User: The target is a bacterial kinase: MKPRLYIFSGLPATGKSTLAKLLAQKISGAYLRIDTIEQGLRDLCSCDVQGEGYRLAYSIAADNLKSGIHVIADSCNPWVLTRNEWEHVAMENGADFINIEVVCSDAVEHQKRAQHRTNEIAGLTLPGWEDIQKRVYHPWHKEVIRVDTAGKRIQDSFDFLMRMIN

The starting minibinder is: LSGIYTVREVRNMLHTLFRKLASLMQAIRNYISDNPDDDPELHDILREIIRIAEEIQEDIEEWMNNHRQ

Predicted structure:
Amino acid sequence: MKPRLYIFSGLPATGKSTLAKLLAQKISGAYLRIDTIEQGLRDLCSCDVQGEGYRLAYSIAADNLKSGIHVIADSCNPWVLTRNEWEHVAMENGADFINIEVVCSDAVEHQKRAQHRTNEIAGLTLPGWEDIQKRVYHPWHKEVIRVDTAGKRIQDSFDFLMRMIN
Amino acid sequence: LSGIYTVREVRNMLHTLFRKLASLMQAIRNYISDNPDDDPELHDILREIIRIAEEIQEDIEEWMNNHRQ
Repeated sequence: MKPRLYIFSGLPATGKSTLAKLLAQKISGAYLRIDTIEQGLRDLCSCDVQGEGYRLAYSIAADNLKSGIHVIADSCNPWVLTRNEWEHVAMENGADFINIEVVCSDAVEHQKRAQHRTNEIAGLTLPGWEDIQKRVYHPWHKEVIRVDTAGKRIQDSFDFLMRMIN
Repeated sequence: LSGIYTVREVRNMLHTLFRKLASLMQAIRNYISDNPDDDPELHDILREIIRIAEEIQEDIEEWMNNHRQ
């Protein structure tokens, strides 16, 4: 069976990582969280991280895809550059890909989520609401499955995602 | 360091440069947002720096799209 790369994009606190983990669990796929890799680089190598997390993740994803293992790439993925690089990881390694953008279209709800979420990665500083609002995020100009989590339970958003990728 | 860089090495270097430009632009945007009462001429200069960085990022994107391994 041909493996698939699920390429997640979205601002912090939209529910993106929750959906990505549910998908990885559902399909028994390899879950790659760029924040985990980047924090590891900071902690272990004293690195001023400038994209190394994505570049490491590309290589790890390639290894898994070549072995027939589905991969879920969990990152903000805000730039056209990284979106294009993810697609090429799939195409160069015998896989197809699906782009998934997770948004929270209700600004009040998004703010509340950002203020109440807890850190799952030791040492990582979570962005505050103002930092999220200032984050550069390129608009999508190509095919992407858009999942809006505003006003929905996580299971409803996940059921929608599953219908769109099947 | 004799010899020329491979396409792969140049792509890695450009990926890093792109991210450094993104970090610079973010720092400048944060400064402008955090200092709304500063001299408007200073803010105009800072926004011009952002525009130049965006142009360089577009050139990087174009080069990387045209040069695959």

All structures and changes in binding here are computed predictions, not measurements.

The first round changes binder Ser23 to Leu, Glu61 to Arg and Arg68 to Glu. On the target, Ser23 hydrogen-bonds to Gln50, Glu61 rests against Val80 and Leu81, and Arg68 engages Glu85 and His88. What happens?

Reply: The variant ranks worse than the start, which remains the reference. It has no reliably predicted placement. Glu68 would put a negative charge near target Glu85, which may hurt, but any of the mutations could be responsible.

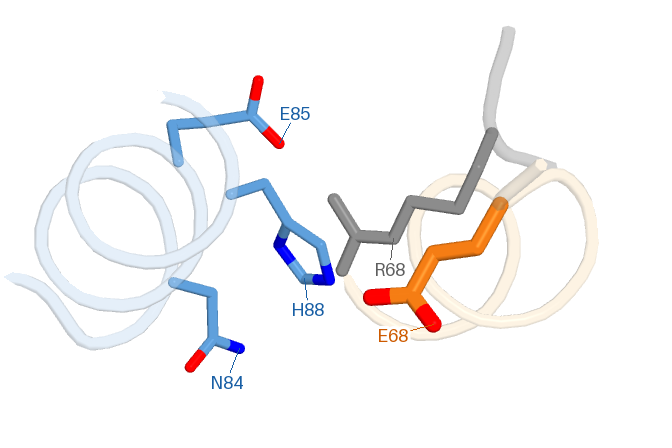
Binder Arg68 to Glu is overlaid on the reference pose, with the old side chain gray, the new one orange, and target Asn84, Glu85 and His88 blue. Each close-up shows one of several predicted models, with close polar atoms joined by dashes; a bond that most other predictions lack is treated as absent in the text.

User: What about binder Ser23 to Arg alone, replacing the hydrogen-bond partner of target Gln50?

Reply: Predicted binding is reduced, and the model cannot settle on a pose. In this background, the long arginine may fail to replace serine's short polar link.

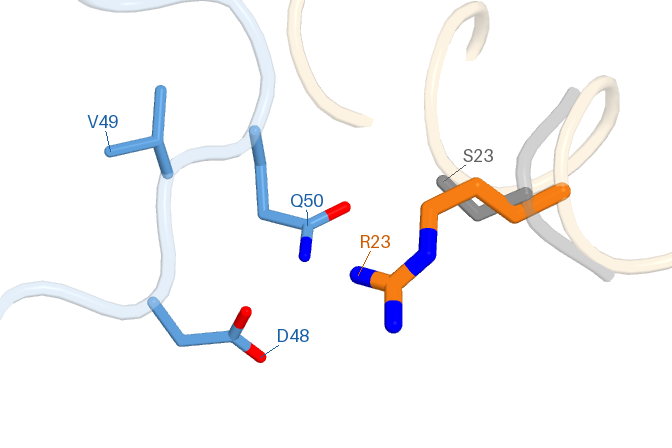
Binder Ser23 to Arg is shown with target Asp48, Val49 and Gln50.

User: Next are binder Arg11 to Gln and Asn30 to Glu. Arg11 forms a salt bridge with target Glu85, while Asn30 grazes target Lys134.

Reply: This pair is less likely to bind, by the model. Its contacts are uncertain, but neutral glutamine cannot keep the salt bridge, a plausible cost.

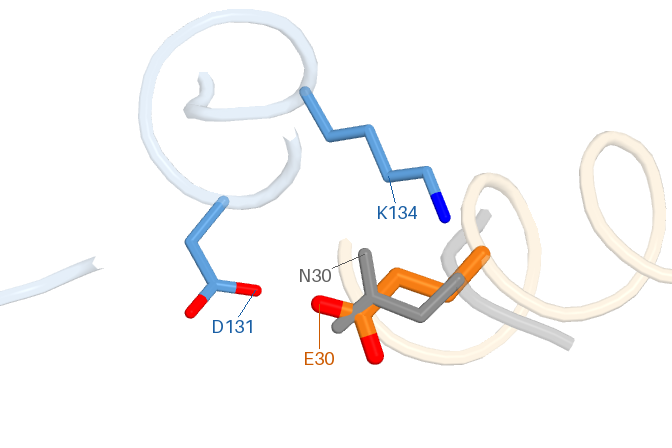
Binder Asn30 to Glu appears with target Asp131 and Lys134.

User: Suppose the binder takes Lys20 to Thr, Asn30 to Tyr and Arg68 to Ser. On the target, Lys20 meets Gln50, Asn30 skims Lys134, and Arg68 bonds with Glu85 and His88.

Reply: It ranks worse, with no dependable pose. Serine lacks arginine's reach and charge, and threonine suits helices less than lysine does, so there are several possible causes.

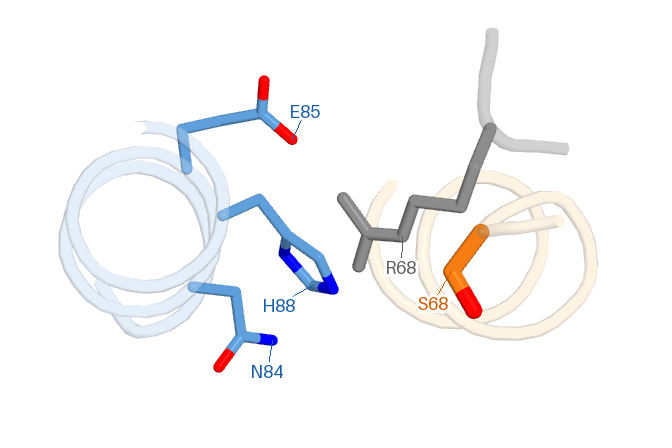
Binder Arg68 to Ser is laid onto the reference pose beside target Asn84, Glu85 and His88.

User: How do binder Arg11 to Pro and Gln26 to Asn fare? Arg11 pairs with target Glu85, and Gln26 hydrogen-bonds to the target backbone at Lys134 and Val136.

Reply: They reduce predicted binding and leave the placement unresolved. Proline removes the charge and may distort the first helix, while asparagine may be too short to reach that backbone.

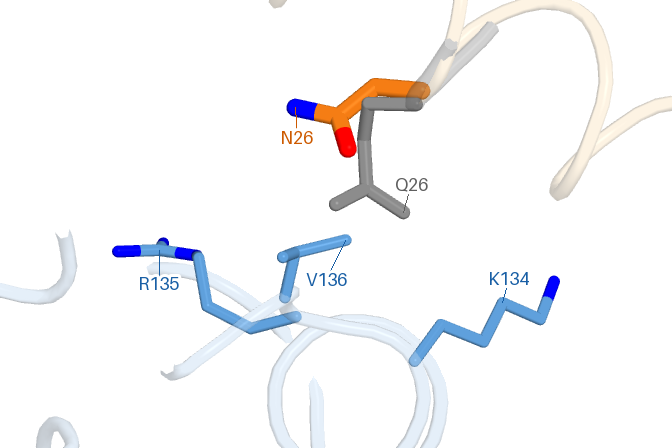
Binder Gln26 to Asn is overlaid on the reference pose near target Lys134, Arg135 and Val136.

User: And binder Ser23 to Val with Gln26 to Ile? The old residues hydrogen-bond to target Gln50 and to the backbone of target Lys134 and Val136, respectively.

Reply: The design ranks worse. No trustworthy complex emerges, but neither new side chain can form hydrogen bonds, which may leave those target loops without partners.

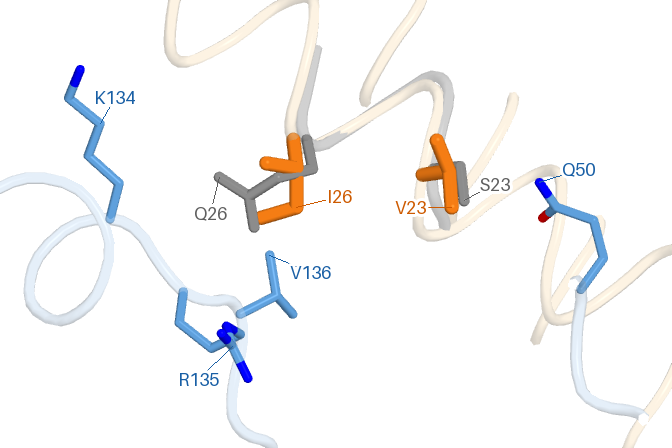
Binder Ser23 to Val and Gln26 to Ile are laid onto the reference pose with target Gln50, Lys134 and Val136.

User: Consider binder His15 to Tyr and Glu61 to Leu. His15 lies against target Gly51, Arg55 and Leu81 and hydrogen-bonds to Tyr58. Glu61 touches target Val80 and Leu81.

Reply: Binding becomes less likely, by the model, and the pose is uncertain. Tyrosine may be too large for the histidine's site, although its effect is not isolated.

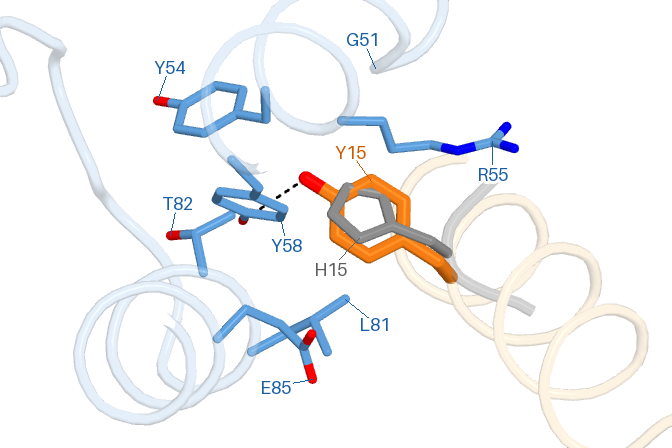
Binder His15 to Tyr is shown among target Gly51, Arg55, Tyr58 and Leu81.

User: Now take binder Arg19 to Phe and Glu61 to Val. Arg19, on the first helix, contacts target Gln50, Gly51 and Trp79. Glu61, on the second, contacts target Val80 and Leu81.

Reply: This ranks far better and becomes the reference. Phe19 keeps arginine's partners and adds target Tyr54 and Thr82, while Val61 sits against Leu81. Binder Asn65 gains a hydrogen bond to target Asn84, though binder Gln26 loses its bonds to the target backbone. Nonpolar side chains probably suit this largely hydrophobic patch better than charged ones, but neither mutation can be credited alone.

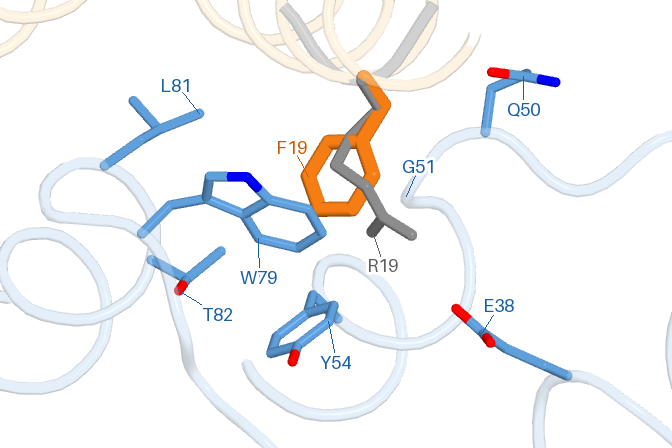
Binder Arg19 to Phe is shown among target Gln50, Gly51, Tyr54, Trp79 and Thr82.

User: From there, what of binder His15 to Asp, Thr16 to Ala and Asn30 to Trp? On the target, His15 meets Gly51, Arg55, Tyr58 and Leu81, Thr16 brushes Gln50 and Arg55, and Asn30 brushes Lys134.

Reply: Predicted binding is reduced. Asp15 keeps only target Arg55, Ala16 has no lasting contact, and binder Phe19 loses target Tyr54 and Thr82. Trp30 lies against target Glu130 and Lys134, which apparently cannot offset a looser center.

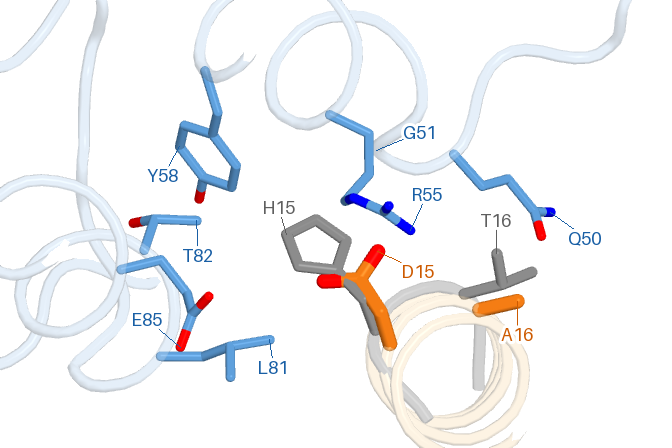
Binder His15 to Asp and Thr16 to Ala appear with target Gln50, Arg55, Tyr58 and Leu81.

User: Binder Phe18 rests on target Trp79 and Leu81. What does Phe18 to Arg do?

Reply: It ranks far worse, and the model finds no convincing pose. As the only mutation, it shows that this position matters, probably because the hydrophobic patch poorly accommodates a charge in place of a ring.

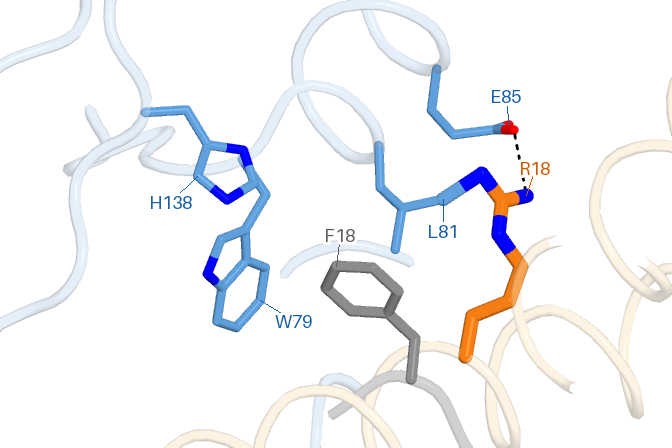
Binder Phe18 to Arg is shown with target Trp79, Leu81, Glu85 and His138.

User: What about binder Phe18 to Trp, Arg29 to Leu and Asn30 to Glu? Phe18 covers target Trp79 and Leu81, while the others lightly touch target Val136 and Lys134, respectively.

Reply: Predicted binding is greatly reduced. Trp18 keeps both partners and adds target His138, but Leu29 and Glu30 make no stable contact. Binder Phe19, Lys20 and Ala22 lose target Tyr54, Gln50 and Trp79, respectively. The larger ring may displace the helix, though the other mutations could contribute.

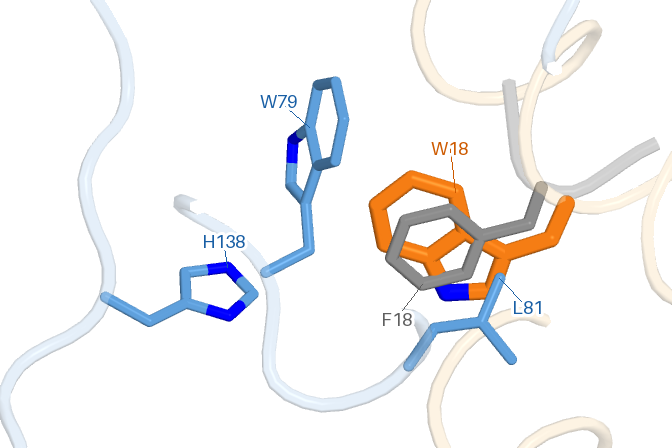
Binder Phe18 to Trp appears beside target Trp79, Leu81 and His138.

User: And binder Arg29 to Val alone, where arginine only grazes target Val136?

Reply: That ranks better and is the new reference. Val29 itself just skims target Lys134 and Val136, but binder Gln26 regains its hydrogen bonds to their backbone, and binder Ser33 meets Lys134. The benefit seems indirect, with a smaller side chain perhaps letting its neighbors settle against the loop.

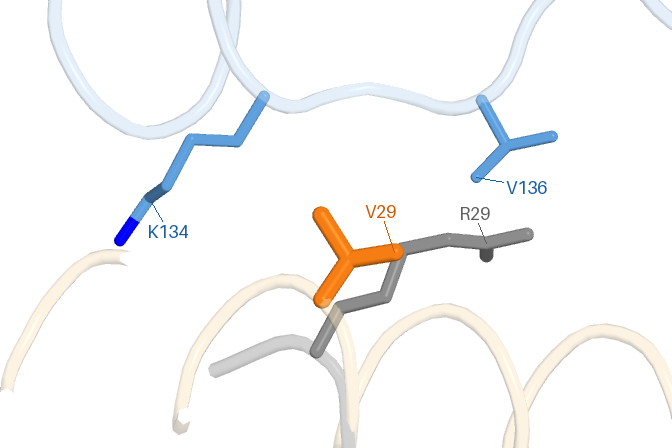
Binder Arg29 to Val is shown with target Lys134 and Val136.

User: Next come binder Phe19 to Met and Met64 to Val. Phe19 touches target Gln50, Gly51, Tyr54, Trp79 and Thr82, and Met64 touches target Leu81 and Glu85.

Reply: Predicted binding is essentially unchanged, so the reference stays. Met19 gives up target Tyr54 and Thr82, and Val64 keeps only Leu81. Those lost contacts seem dispensable here, although compensating effects are possible.

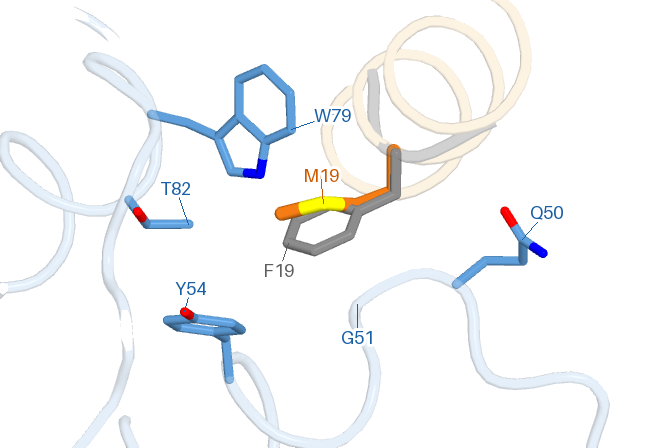
Binder Phe19 to Met appears among target Gln50, Gly51, Tyr54, Trp79 and Thr82.

User: What if binder Phe19 to Met comes with Ser23 to Arg and Met25 to Ile? Phe19 occupies that same site by target Trp79, Ser23 hydrogen-bonds to target Gln50, and Met25 has no regular partner.

Reply: Predicted binding improves, and all three mutations pass into the reference. Met19 contacts target Gln50, Gly51 and Trp79, Arg23 forms a salt bridge with target Asp48, and Ile25 brushes target Val136. The salt bridge may help, but Arg23 alone ranks worse in the starting design, so any benefit appears to depend on the surrounding residues.

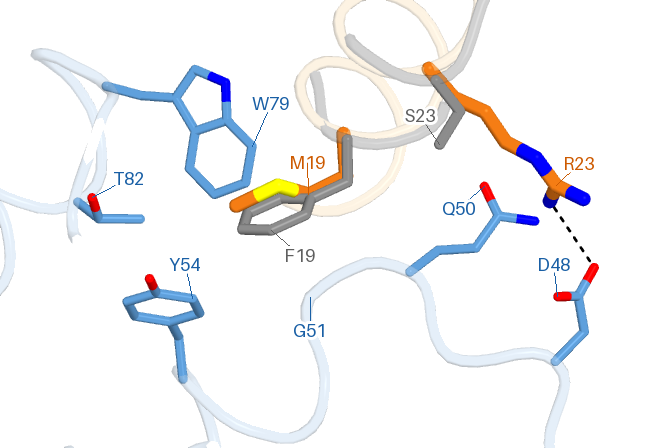
Binder Phe19 to Met and Ser23 to Arg are shown with target Asp48, Gln50, Gly51 and Trp79.

User: Binder Gln69, at the chain's end, just reaches target Glu92. How does Gln69 to Ser do?

Reply: It ranks about the same and is not kept. Ser69 makes only glancing contact with target His88 and Glu92, suggesting that this position contributes little.

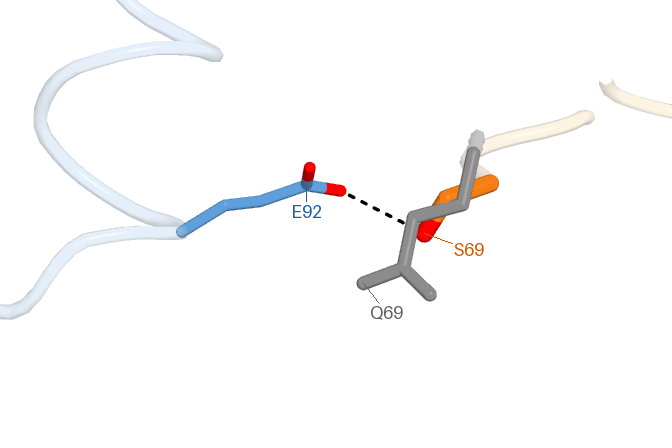
Binder Gln69 to Ser appears beside target Glu92.

User: How about binder Ile25 to Trp and Asn30 to Lys? The old residues skim target Val136 and Lys134, respectively.

Reply: By the model, the variant is less likely to bind. Trp25 rests on target Val136 and binder Ser33 hydrogen-bonds to target Lys134, while Lys30 finds no steady partner. These contacts do not readily explain the drop, though Lys30 and target Lys134 might repel each other.

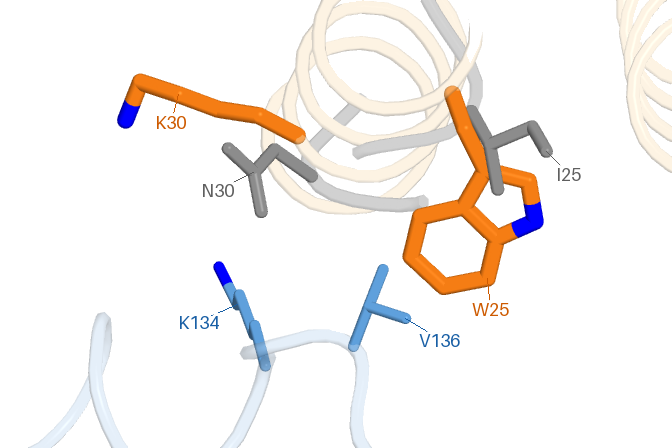
Binder Ile25 to Trp and Asn30 to Lys are shown with target Lys134 and Val136.

User: Consider binder Phe18 to Asp and Lys20 to Gln. Phe18 lies on target Trp79 and Leu81, and Lys20 on target Gln50.

Reply: The pair ranks worse. Asp18 retains target Leu81 but loses Trp79, while Gln20 keeps Gln50 and adds a hydrogen bond to it. Placing a charge on the hydrophobic patch probably outweighs that gain, consistent with the arginine result at position 18.

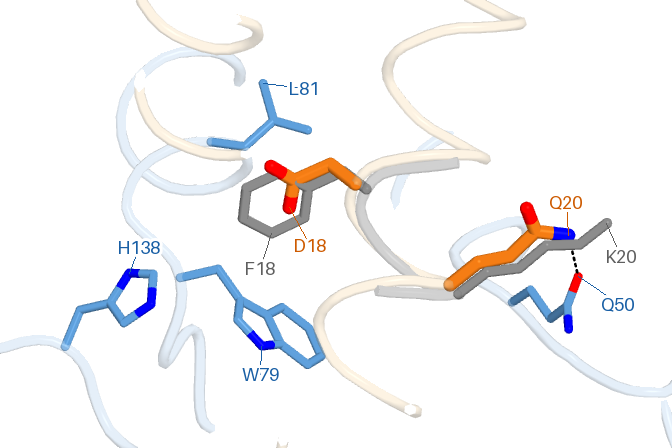
Binder Phe18 to Asp and Lys20 to Gln appear with target Gln50, Trp79 and Leu81.

User: Binder Ala22 sits against target Trp79. What follows from Ala22 to Leu?

Reply: Predicted binding is reduced. Leu22 still touches target Trp79 and gains no other partner, so the contacts leave the cause open. Alanine may simply fit the available space better.

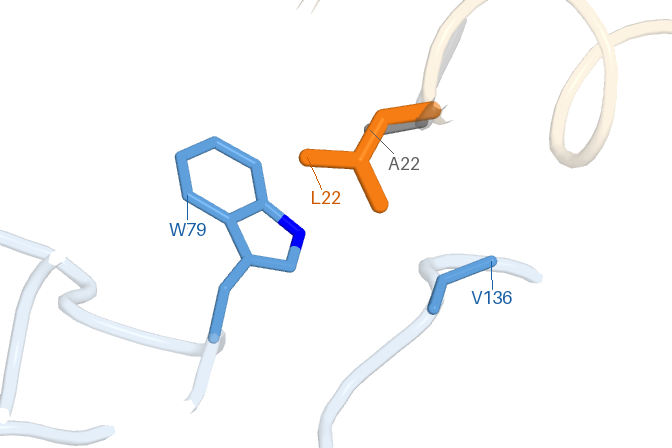
Binder Ala22 to Leu is shown with target Trp79 and Val136.

User: Which design is best overall, and what does this target want from a binder?

Reply: The best is the design from round fourteen, which ranks far better than the start and has a confidently predicted interface. Relative to the start, it carries Arg19 to Met, Ser23 to Arg, Met25 to Ile, Arg29 to Val and Glu61 to Val.

Its sequence is: LSGIYTVREVRNMLHTLFMKLARLIQAIVNYISDNPDDDPELHDILREIIRIAEEIQEDIVEWMNNHRQ

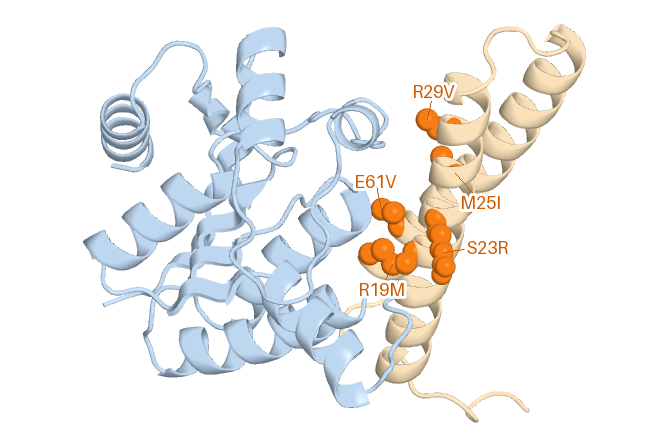
The whole complex shows the target in pale blue and the binder in pale orange, with side chains that differ from the start as orange spheres.

The predictions favor a nonpolar center over target Trp79 and Leu81. The binder supplies it with Phe18, Phe or Met at 19 and a small Ala22, supported by Val61 and Met64 on the second helix.

Around that center, they favor matched polar partners: binder His15 with target Tyr58, Arg11 with target Glu85, Arg68 with target His88, and Gln26 with the target backbone at Lys134 and Val136. Beside that loop, valine does better than arginine at binder position 29. Binder Arg23 can pair with target Asp48, but is favored only in combination with other mutations.

The predictions argue most clearly against a charge at binder position 18, and also against extra bulk at 22. Variants with Trp18, or without Arg11, His15, Gln26, Asn30 or Arg68, rank worse too, though that evidence comes entirely from combined mutations.